A binder for this site on an EthD domain-containing protein from Xanthomonadales faced a mixed chemical problem. Hydrophobic side chains from helices and strands lay among acidic residues and glycines. Covering the hydrophobic parts could release water, but covering a charge or a backbone amide without supplying a partner would carry a cost.

The target sequence was: MIRLNILYPNTPGTRFDIDYYLATHMPMAKRLFGDVLKEVTLEYGMAGVEPGSPPAYIMSCHMRFESIEAFMDAWSQIGEQLGGDIPNYTDAAPLIQFSRIVPFD

The starting nanobody was: QVQLVESGGGLVQAGGSLRLSCAASGSIKYVFEMGWYRQAPGKQRELVATITHGGFLNYADSVKGRFTISRDNAKNTVYLQMNSLKPEDTAVYYCRHVLVRENELYSYWGQGTQVTVSS

Backbone model:
Amino acid sequence: MIRLNILYPNTPGTRFDIDYYLATHMPMAKRLFGDVLKEVTLEYGMAGVEPGSPPAYIMSCHMRFESIEAFMDAWSQIGEQLGGDIPNYTDAAPLIQFSRIVPFD
Amino acid sequence: QVQLVESGGGLVQAGGSLRLSCAASGSIKYVFEMGWYRQAPGKQRELVATITHGGFLNYADSVKGRFTISRDNAKNTVYLQMNSLKPEDTAVYYCRHVLVRENELYSYWGQGTQVTVSS
């Protein structure tokens, strides 16, 4: 099991249309991935740790997949549609990484 | 074996333009990301621009508005259009591809192409 982390930096002047993202982009992503997408968690930035400071990320998206190859098998078919939709909600350049899920109890 | 070949570097006057290209050859199933990095003498290699298979873009602040990254996924080729070049853009430019192989990510680097911007 792996997680794809997509982090949208909060650079001054960045546009992020959260209504479009939640109403259109993410439902489309969930539909297009189908059963390949095992879980999704969205995190809307609240604040930085310095008092009065803005958050470092406007939005963080965390998607769980069985493997990087399972993600790429789907992404190779749907990625131009999903990636091409980004300008409709943001001009941020997302930071992207794969993470291993570390069990913790 | 995967090989990356850069082209398009050279000497240009400040304010000029260059277009870099980098083609990958060999056994390639998925390319997750393509990009350009640069290294000036005595400095660390730095990110210039990256583009994922789906079109996610990332630019260094110093090049935003002047450089444009693009790709041709069918040819496993990445391009860097460099406009309004400045002397501080002088560096060796390296192509990088991030490939998915056997459920892991691997970086492959080109040999580099020299870009020199004269004032």

Residues are numbered sequentially along each chain, not by an antibody scheme. Every structure and outcome here was computed, and no affinity was measured. Each mutant was made from the working design, the best so far, and compared with it. The starting nanobody had no reliably modelled position on the target.

## Mutant 1: Y30F

Y30F, in the binder's CDR1, ranked worse. The swap removed the tyrosine hydroxyl and kept the ring. Neither version could be placed on the target with confidence, so contacts could not explain the difference. The starting sequence remained the working design.

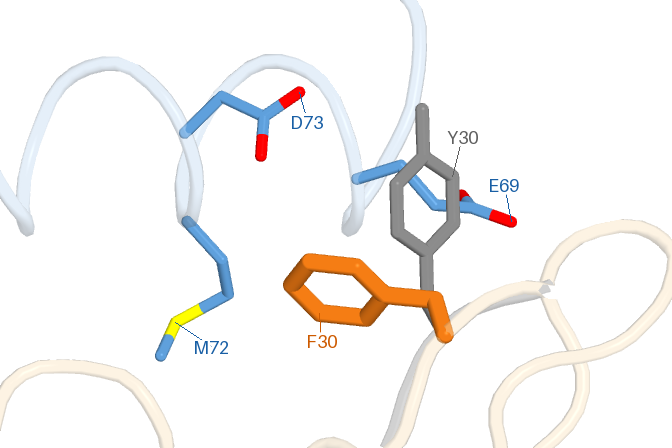
Y30F is shown near target E69, M72 and D73 with the old binder laid onto the new pose, the old side chain in gray, the new one in orange and target residues in blue. Each close-up shows one of several predicted models, with close polar atoms joined by dashes; the text goes by what most predictions agree on, which may be fewer bonds.

## Mutant 2: G55Y

G55Y, in CDR2, was predicted to bind far better. The complex now had a credible arrangement, with the new tyrosine lying against target G83 and G84. Glycines leave the backbone of a helix exposed, and a flat ring can settle closely onto such a surface, which may have anchored the loop. This mutant became the working design.

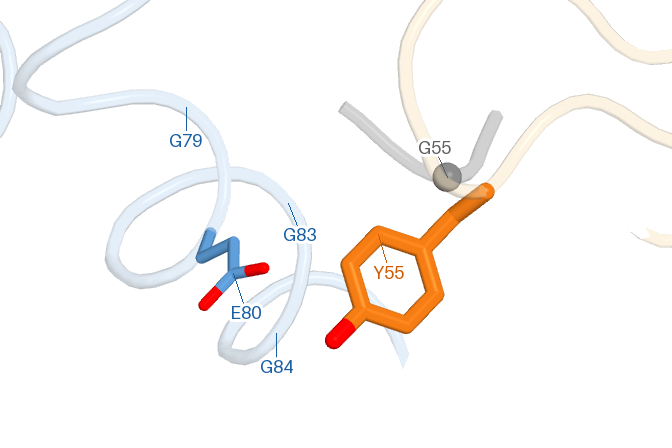
G55Y is shown with target G79, E80, G83 and G84.

## Mutant 3: E102I

The predicted effect of E102I, in CDR3, was strongly negative. Binder E102 had made a hydrogen bond through its backbone to target E69, and with isoleucine the placement of the whole nanobody became uncertain. Isoleucine has the same backbone groups, so that bond offered no simple explanation. A branched, hydrophobic side chain may have suited this loop poorly. Glutamate was retained.

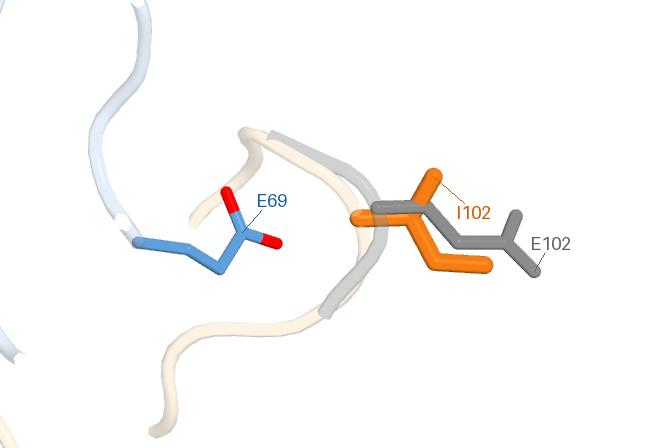
E102I is shown with target E69.

## Mutant 4: Y30G

Y30G ranked far worse. In the working design, binder Y30 rested on target E69, M72 and D73 and hydrogen-bonded to D73. Glycine could do none of this, and the model no longer settled on a dependable pose. Together with the earlier Y30F result, this suggested that both the ring and its hydroxyl were useful. Tyrosine stayed.

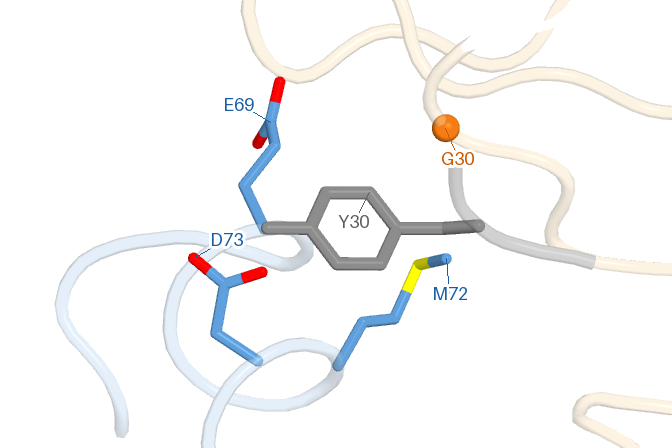
Y30G is shown with target E69, M72 and D73.

## Mutant 5: N103D

N103D, in CDR3, was predicted to be advantageous. The asparagine had touched target S67 and hydrogen-bonded to the backbone of I68, while its own backbone bonded to E69. Aspartate lay against target S67 and I68 and bonded to the backbone of both I68 and E69. Elsewhere, binder Y55 reached target W75, and binder V100 lost touch with E69.

Target I68 and E69 sat at the start of a helix, where backbone NH groups lack partners and a carboxylate is often welcome. Capping them plausibly outweighed the repulsion from the nearby E69 side chain. The swap was carried forward.

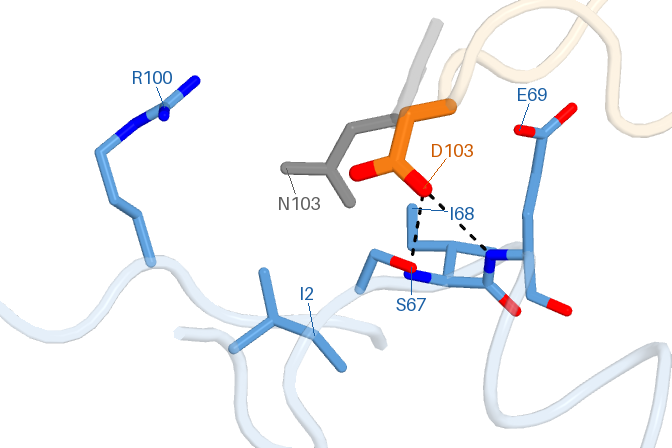
N103D is shown with target I2, S67, I68, E69 and R100.

## Mutant 6: Y30M, F56I, R101E

Together, Y30M in CDR1, F56I in CDR2 and R101E in CDR3 ranked worse. Methionine kept only the contact with target M72, giving up E69 and the hydrogen bond to D73. Isoleucine preserved the phenylalanine's contacts with target I86, P94 and I96 and added W75. Position 101 only grazed target E69 with either charge.

Binder F32 gained target F71 and M72, H53 traded F71 for S76, and Y55 left W75 and G84. The losses at position 30 were a plausible cause, but the swaps could not be separated, and none was kept.

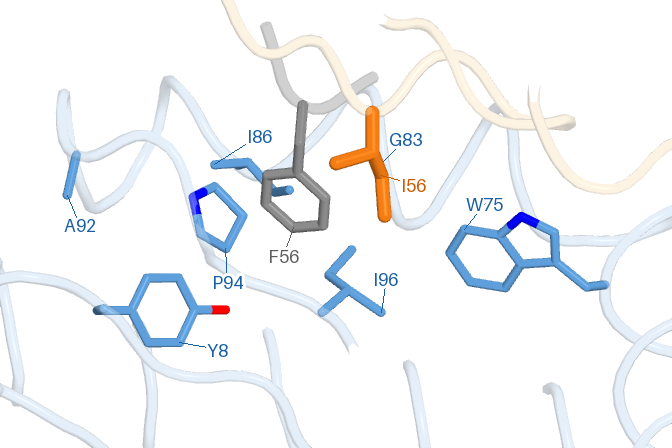
F56I is shown with target Y8, W75, G83, I86, A92, P94 and I96.

## Mutant 7: T52I, H53L, E102D

The combination of T52I and H53L in CDR2 with E102D in CDR3 ranked far better. Isoleucine met target I96, as threonine had. Leucine kept the histidine's contacts with target F71 and W75, including the backbone hydrogen bond to W75, and added M72. Aspartate at 102 lost the backbone bond to target E69 and only brushed it. Binder F32 also gained target M72 and L105 gained I68, while Y55 lost W75.

Both CDR2 swaps put hydrocarbon in place of polar groups facing a hydrophobic surface, which probably made burial more favorable. No swap was tested alone, so the credit belonged to the set. All three entered the working design.

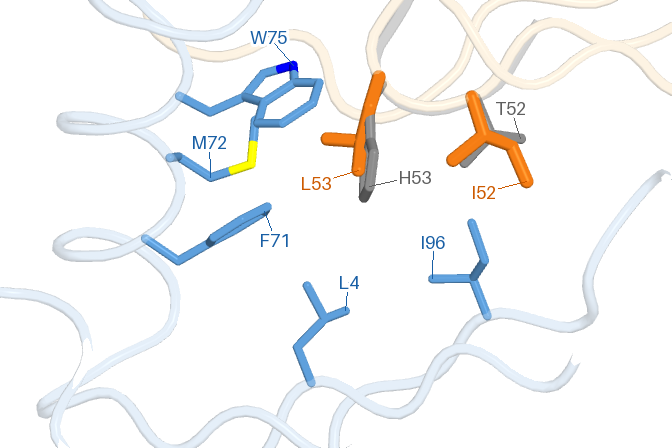
H53L and T52I are shown with target L4, F71, M72, W75 and I96.

## Mutant 8: D102P

D102P was predicted to be highly damaging. Both residues made only glancing contact with target E69, and the differences appeared elsewhere. Binder D103 lost target S67, F32 lost M72, and Y30 lost E69 while gaining S76. Proline restricts the backbone and lacks an amide hydrogen, so it may have reshaped CDR3 and displaced its neighbors. The working design kept aspartate.

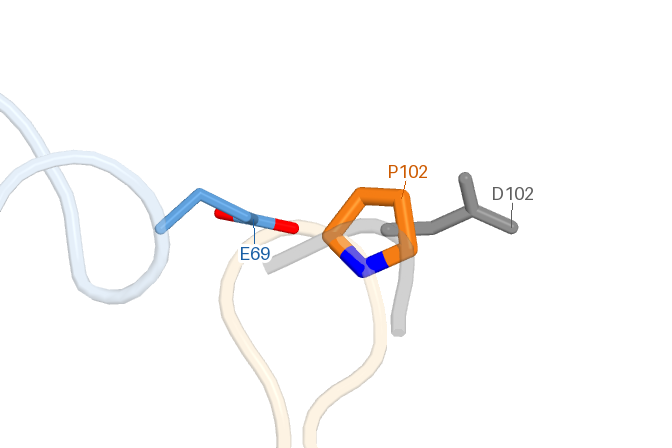
D102P is shown with target E69.

## Mutant 9: D103K

With D103K, the nanobody was predicted to bind worse. Lysine touched target E69 and bonded to it through its own backbone, but the contacts with S67 and I68 and the bonds to the target backbone disappeared. Binder F32 and L105 also lost target M72 and I68, respectively.

A positive charge beside a glutamate might look attractive, yet no salt bridge formed. The result supported the idea that position 103 served to accept hydrogen bonds from the helix end, which a lysine side chain cannot do. The swap was dropped.

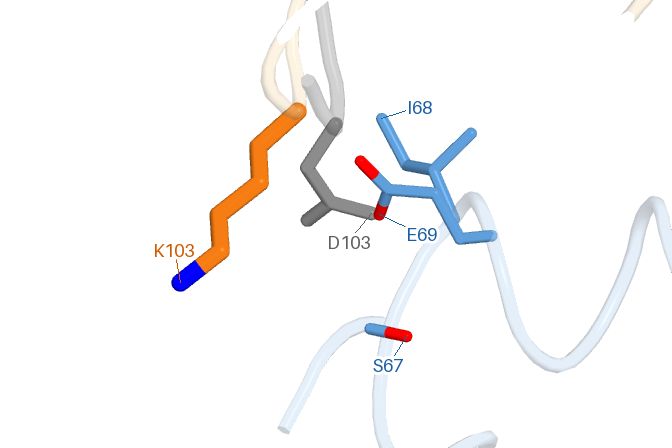
D103K is shown with target S67, I68 and E69.

## Mutant 10: Y55E

Y55E had a negative predicted effect. Binder Y55 had covered target G79, E80, G83 and G84, whereas glutamate touched W75, G79 and G83. Binder F56 gained target W75, and D102 formed a backbone bond to E69 while bringing its like charge close. Binder F32, N58 and L105 lost their contacts with target M72, A93 and I68, respectively.

A flexible acid was probably a poor substitute for a flat ring on this glycine-rich stretch, particularly near target E80. The working design was unchanged.

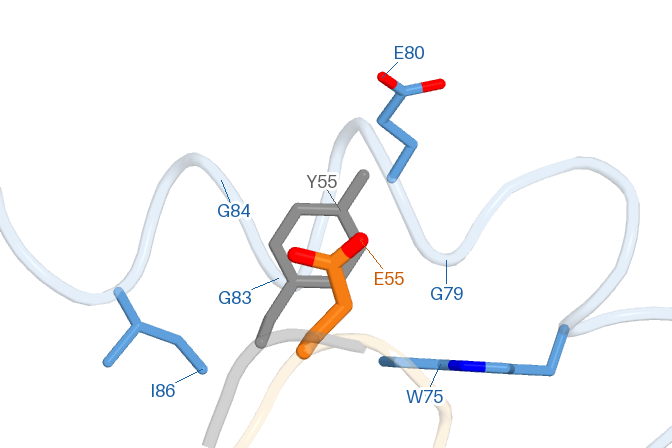
Y55E is shown with target W75, G79, E80, G83, G84 and I86.

## Mutant 11: F56I, D102I, D103N

The mutant carrying F56I, D102I and D103N ranked far worse. Isoleucine at 56 held target I86 and P94 but not I96. Isoleucine at 102 made a backbone bond to target E69. Asparagine at 103 kept its bond to the backbone of target I68, but reached E69 through its own backbone in place of the capping bond. Binder V100 gained target E69, while F32 lost M72, I52 lost I96 and Y55 lost G84.

Isoleucine at 102 and asparagine at 103 had each been the poorer choice in earlier single swaps, so several causes may have combined. None of these swaps was adopted.

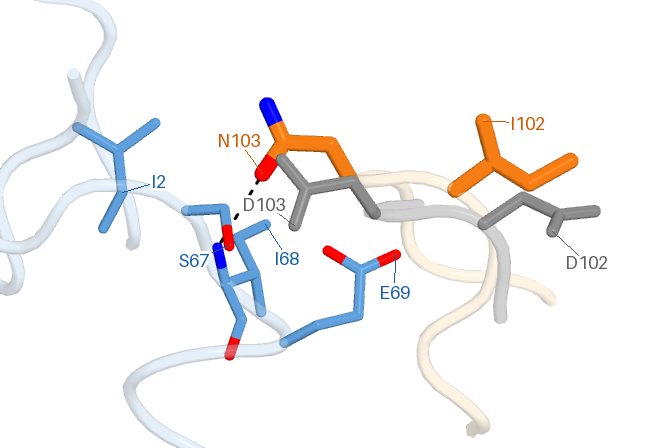
D103N and D102I are shown with target I2, S67, I68 and E69.

## Mutant 12: Y55H, L57F, D102N

Y55H and L57F in CDR2, combined with D102N, were predicted to be tolerated, ranking about level with the working design. Histidine lay on target E80 and G83 and hydrogen-bonded to the backbone of G79 and G83. Position 57 stayed at the fringe of target A93, and N102 made a backbone bond to E69. The binder's framework residue R71 formed a salt bridge with target E80, while L105 lost I68.

The new polar bonds may have compensated for the smaller ring. With no net gain, the working design stood.

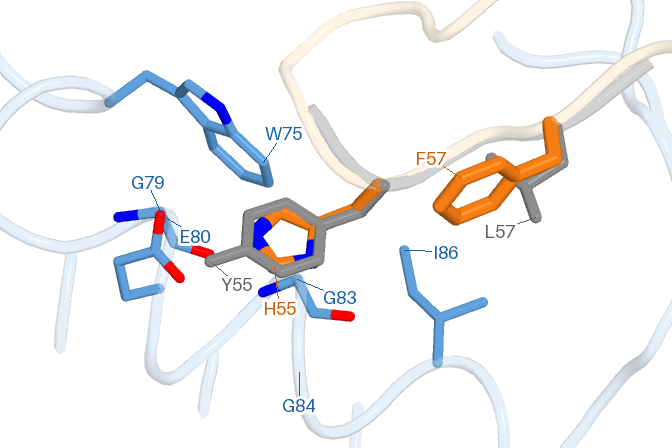
Y55H and L57F are shown with target W75, G79, E80, G83, G84 and I86.

## Mutant 13: F32N, N58L, L105G

Swapping one residue in each CDR, with F32N, N58L and L105G, gave a large negative predicted effect. Binder F32 had touched target M72 and F98, and asparagine kept only M72. Leucine at 58 did not maintain the contact with target A93, and glycine at 105 gave up both I68 and F98.

Binder L53 gained target F98 but lost M72, F56 gained W75, and D102 made a backbone bond to E69. Meanwhile I52 left target I96, and D103 lost its bond to the E69 backbone. Removing hydrophobic side chains around target F98 was a likely cause, although no single swap could be blamed. The set was discarded.

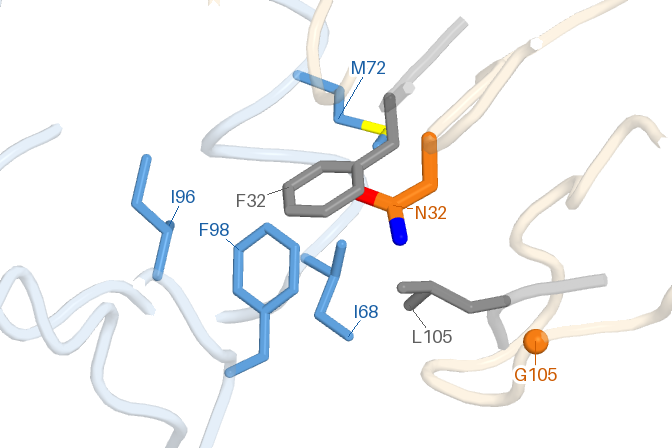
F32N and L105G are shown with target I68, M72, I96 and F98.

## Mutant 14: Y30R, F56L, D102S

Y30R, F56L and D102S were jointly predicted to bind worse. Arginine lay along target E69 and M72 and formed salt bridges with E69 and D73. Leucine retained target I86, P94 and I96, and serine made a backbone bond to E69. Binder Y55 gained a bond to the backbone of target E80 but lost G84, while I52 lost I96 and N58 lost A93.

Exposed salt bridges compete with water and may have added little, while CDR2 appeared to fit less closely. The individual contributions remained unresolved, and the working design was retained.

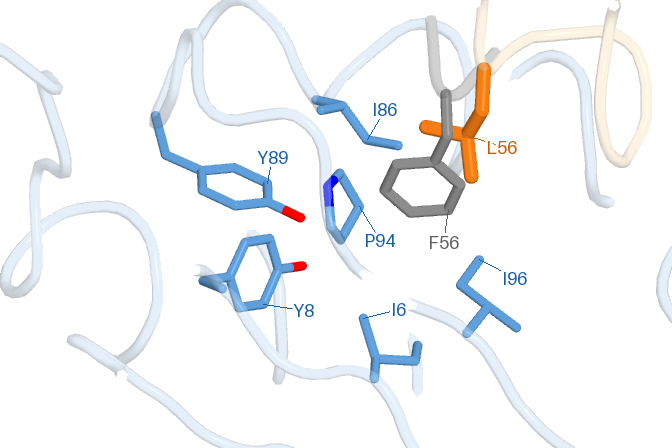
F56L is shown with target I6, Y8, I86, Y89, P94 and I96.

## Mutant 15: V31I

V31I, in CDR1, was predicted to be neutral. Valine and isoleucine both only skimmed target M72, so the added carbon apparently had little to interact with. Valine remained.

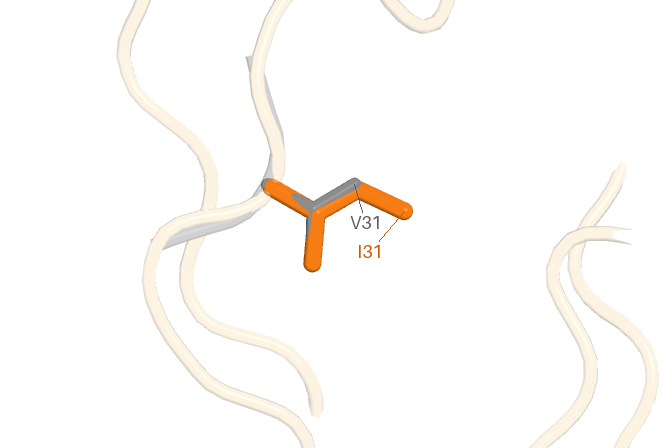
V31I is shown with no target residue close enough to be drawn.

## Mutant 16: Y55W

Y55W ranked about the same as the working design. Tryptophan covered target E80, G83 and G84, as tyrosine had, and hydrogen-bonded to the backbone of G79. Binder R71 again formed a salt bridge with target E80. Alongside the histidine and glutamate mutants, this suggested that a flat ring mattered more than its exact size. Tyrosine was kept.

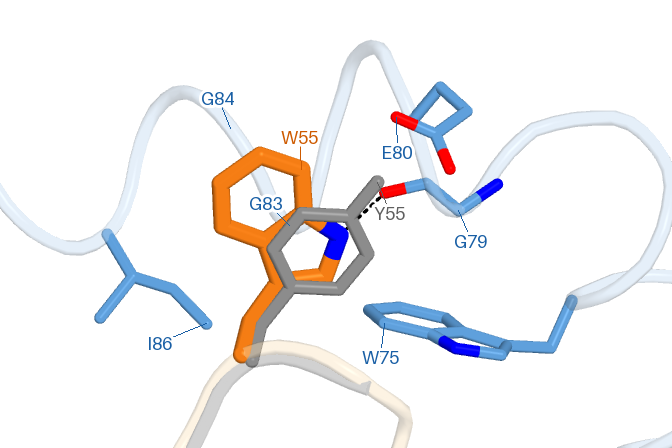
Y55W is shown with target W75, G79, E80, G83, G84 and I86.

## What the target wanted

The best design overall was mutant 7, which carried T52I, H53L, G55Y, E102D and N103D. It ranked far better than the start and had a confidently modelled interface.

Its sequence was: QVQLVESGGGLVQAGGSLRLSCAASGSIKYVFEMGWYRQAPGKQRELVATIILGYFLNYADSVKGRFTISRDNAKNTVYLQMNSLKPEDTAVYYCRHVLVRDDELYSYWGQGTQVTVSS

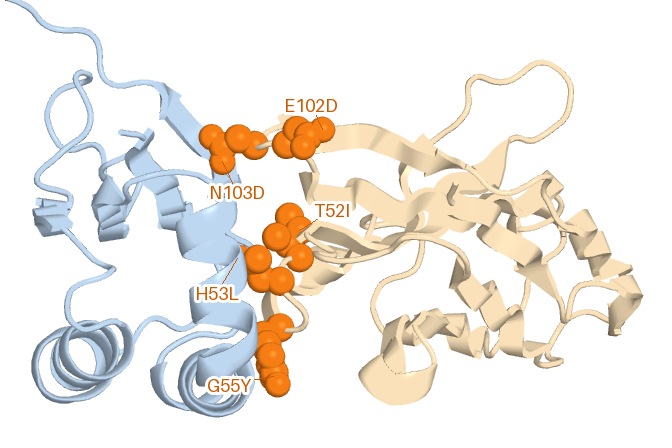
The whole final complex is shown with the target in pale blue, the binder in pale orange and the side chains that differ from the start as orange spheres.

The predictions favored a hydrophobic center. Binder F32, I52, L53, F56, V100 and L105 together covered target I68, F71, M72, W75, I86, P94, I96 and F98, with N58 touching A93 alongside. The evidence for these positions came from contacts and combined swaps, so it supported the group more firmly than any one member.

Single swaps gave clearer predicted preferences. Binder position 55 favored an aromatic ring over the target's helical glycines. Position 30 favored tyrosine, which could both cover target M72 and bond to D73. Position 103 favored aspartate against the backbone of target I68 and E69, and position 102 did best with an acidic or amide side chain despite making little contact.

The predictions argued against proline or isoleucine at binder position 102, glycine or glutamate at 55, and stripping hydrophobic side chains from the center. They also gave no support to adding a positive charge at 30 or 103 simply because the target nearby was acidic.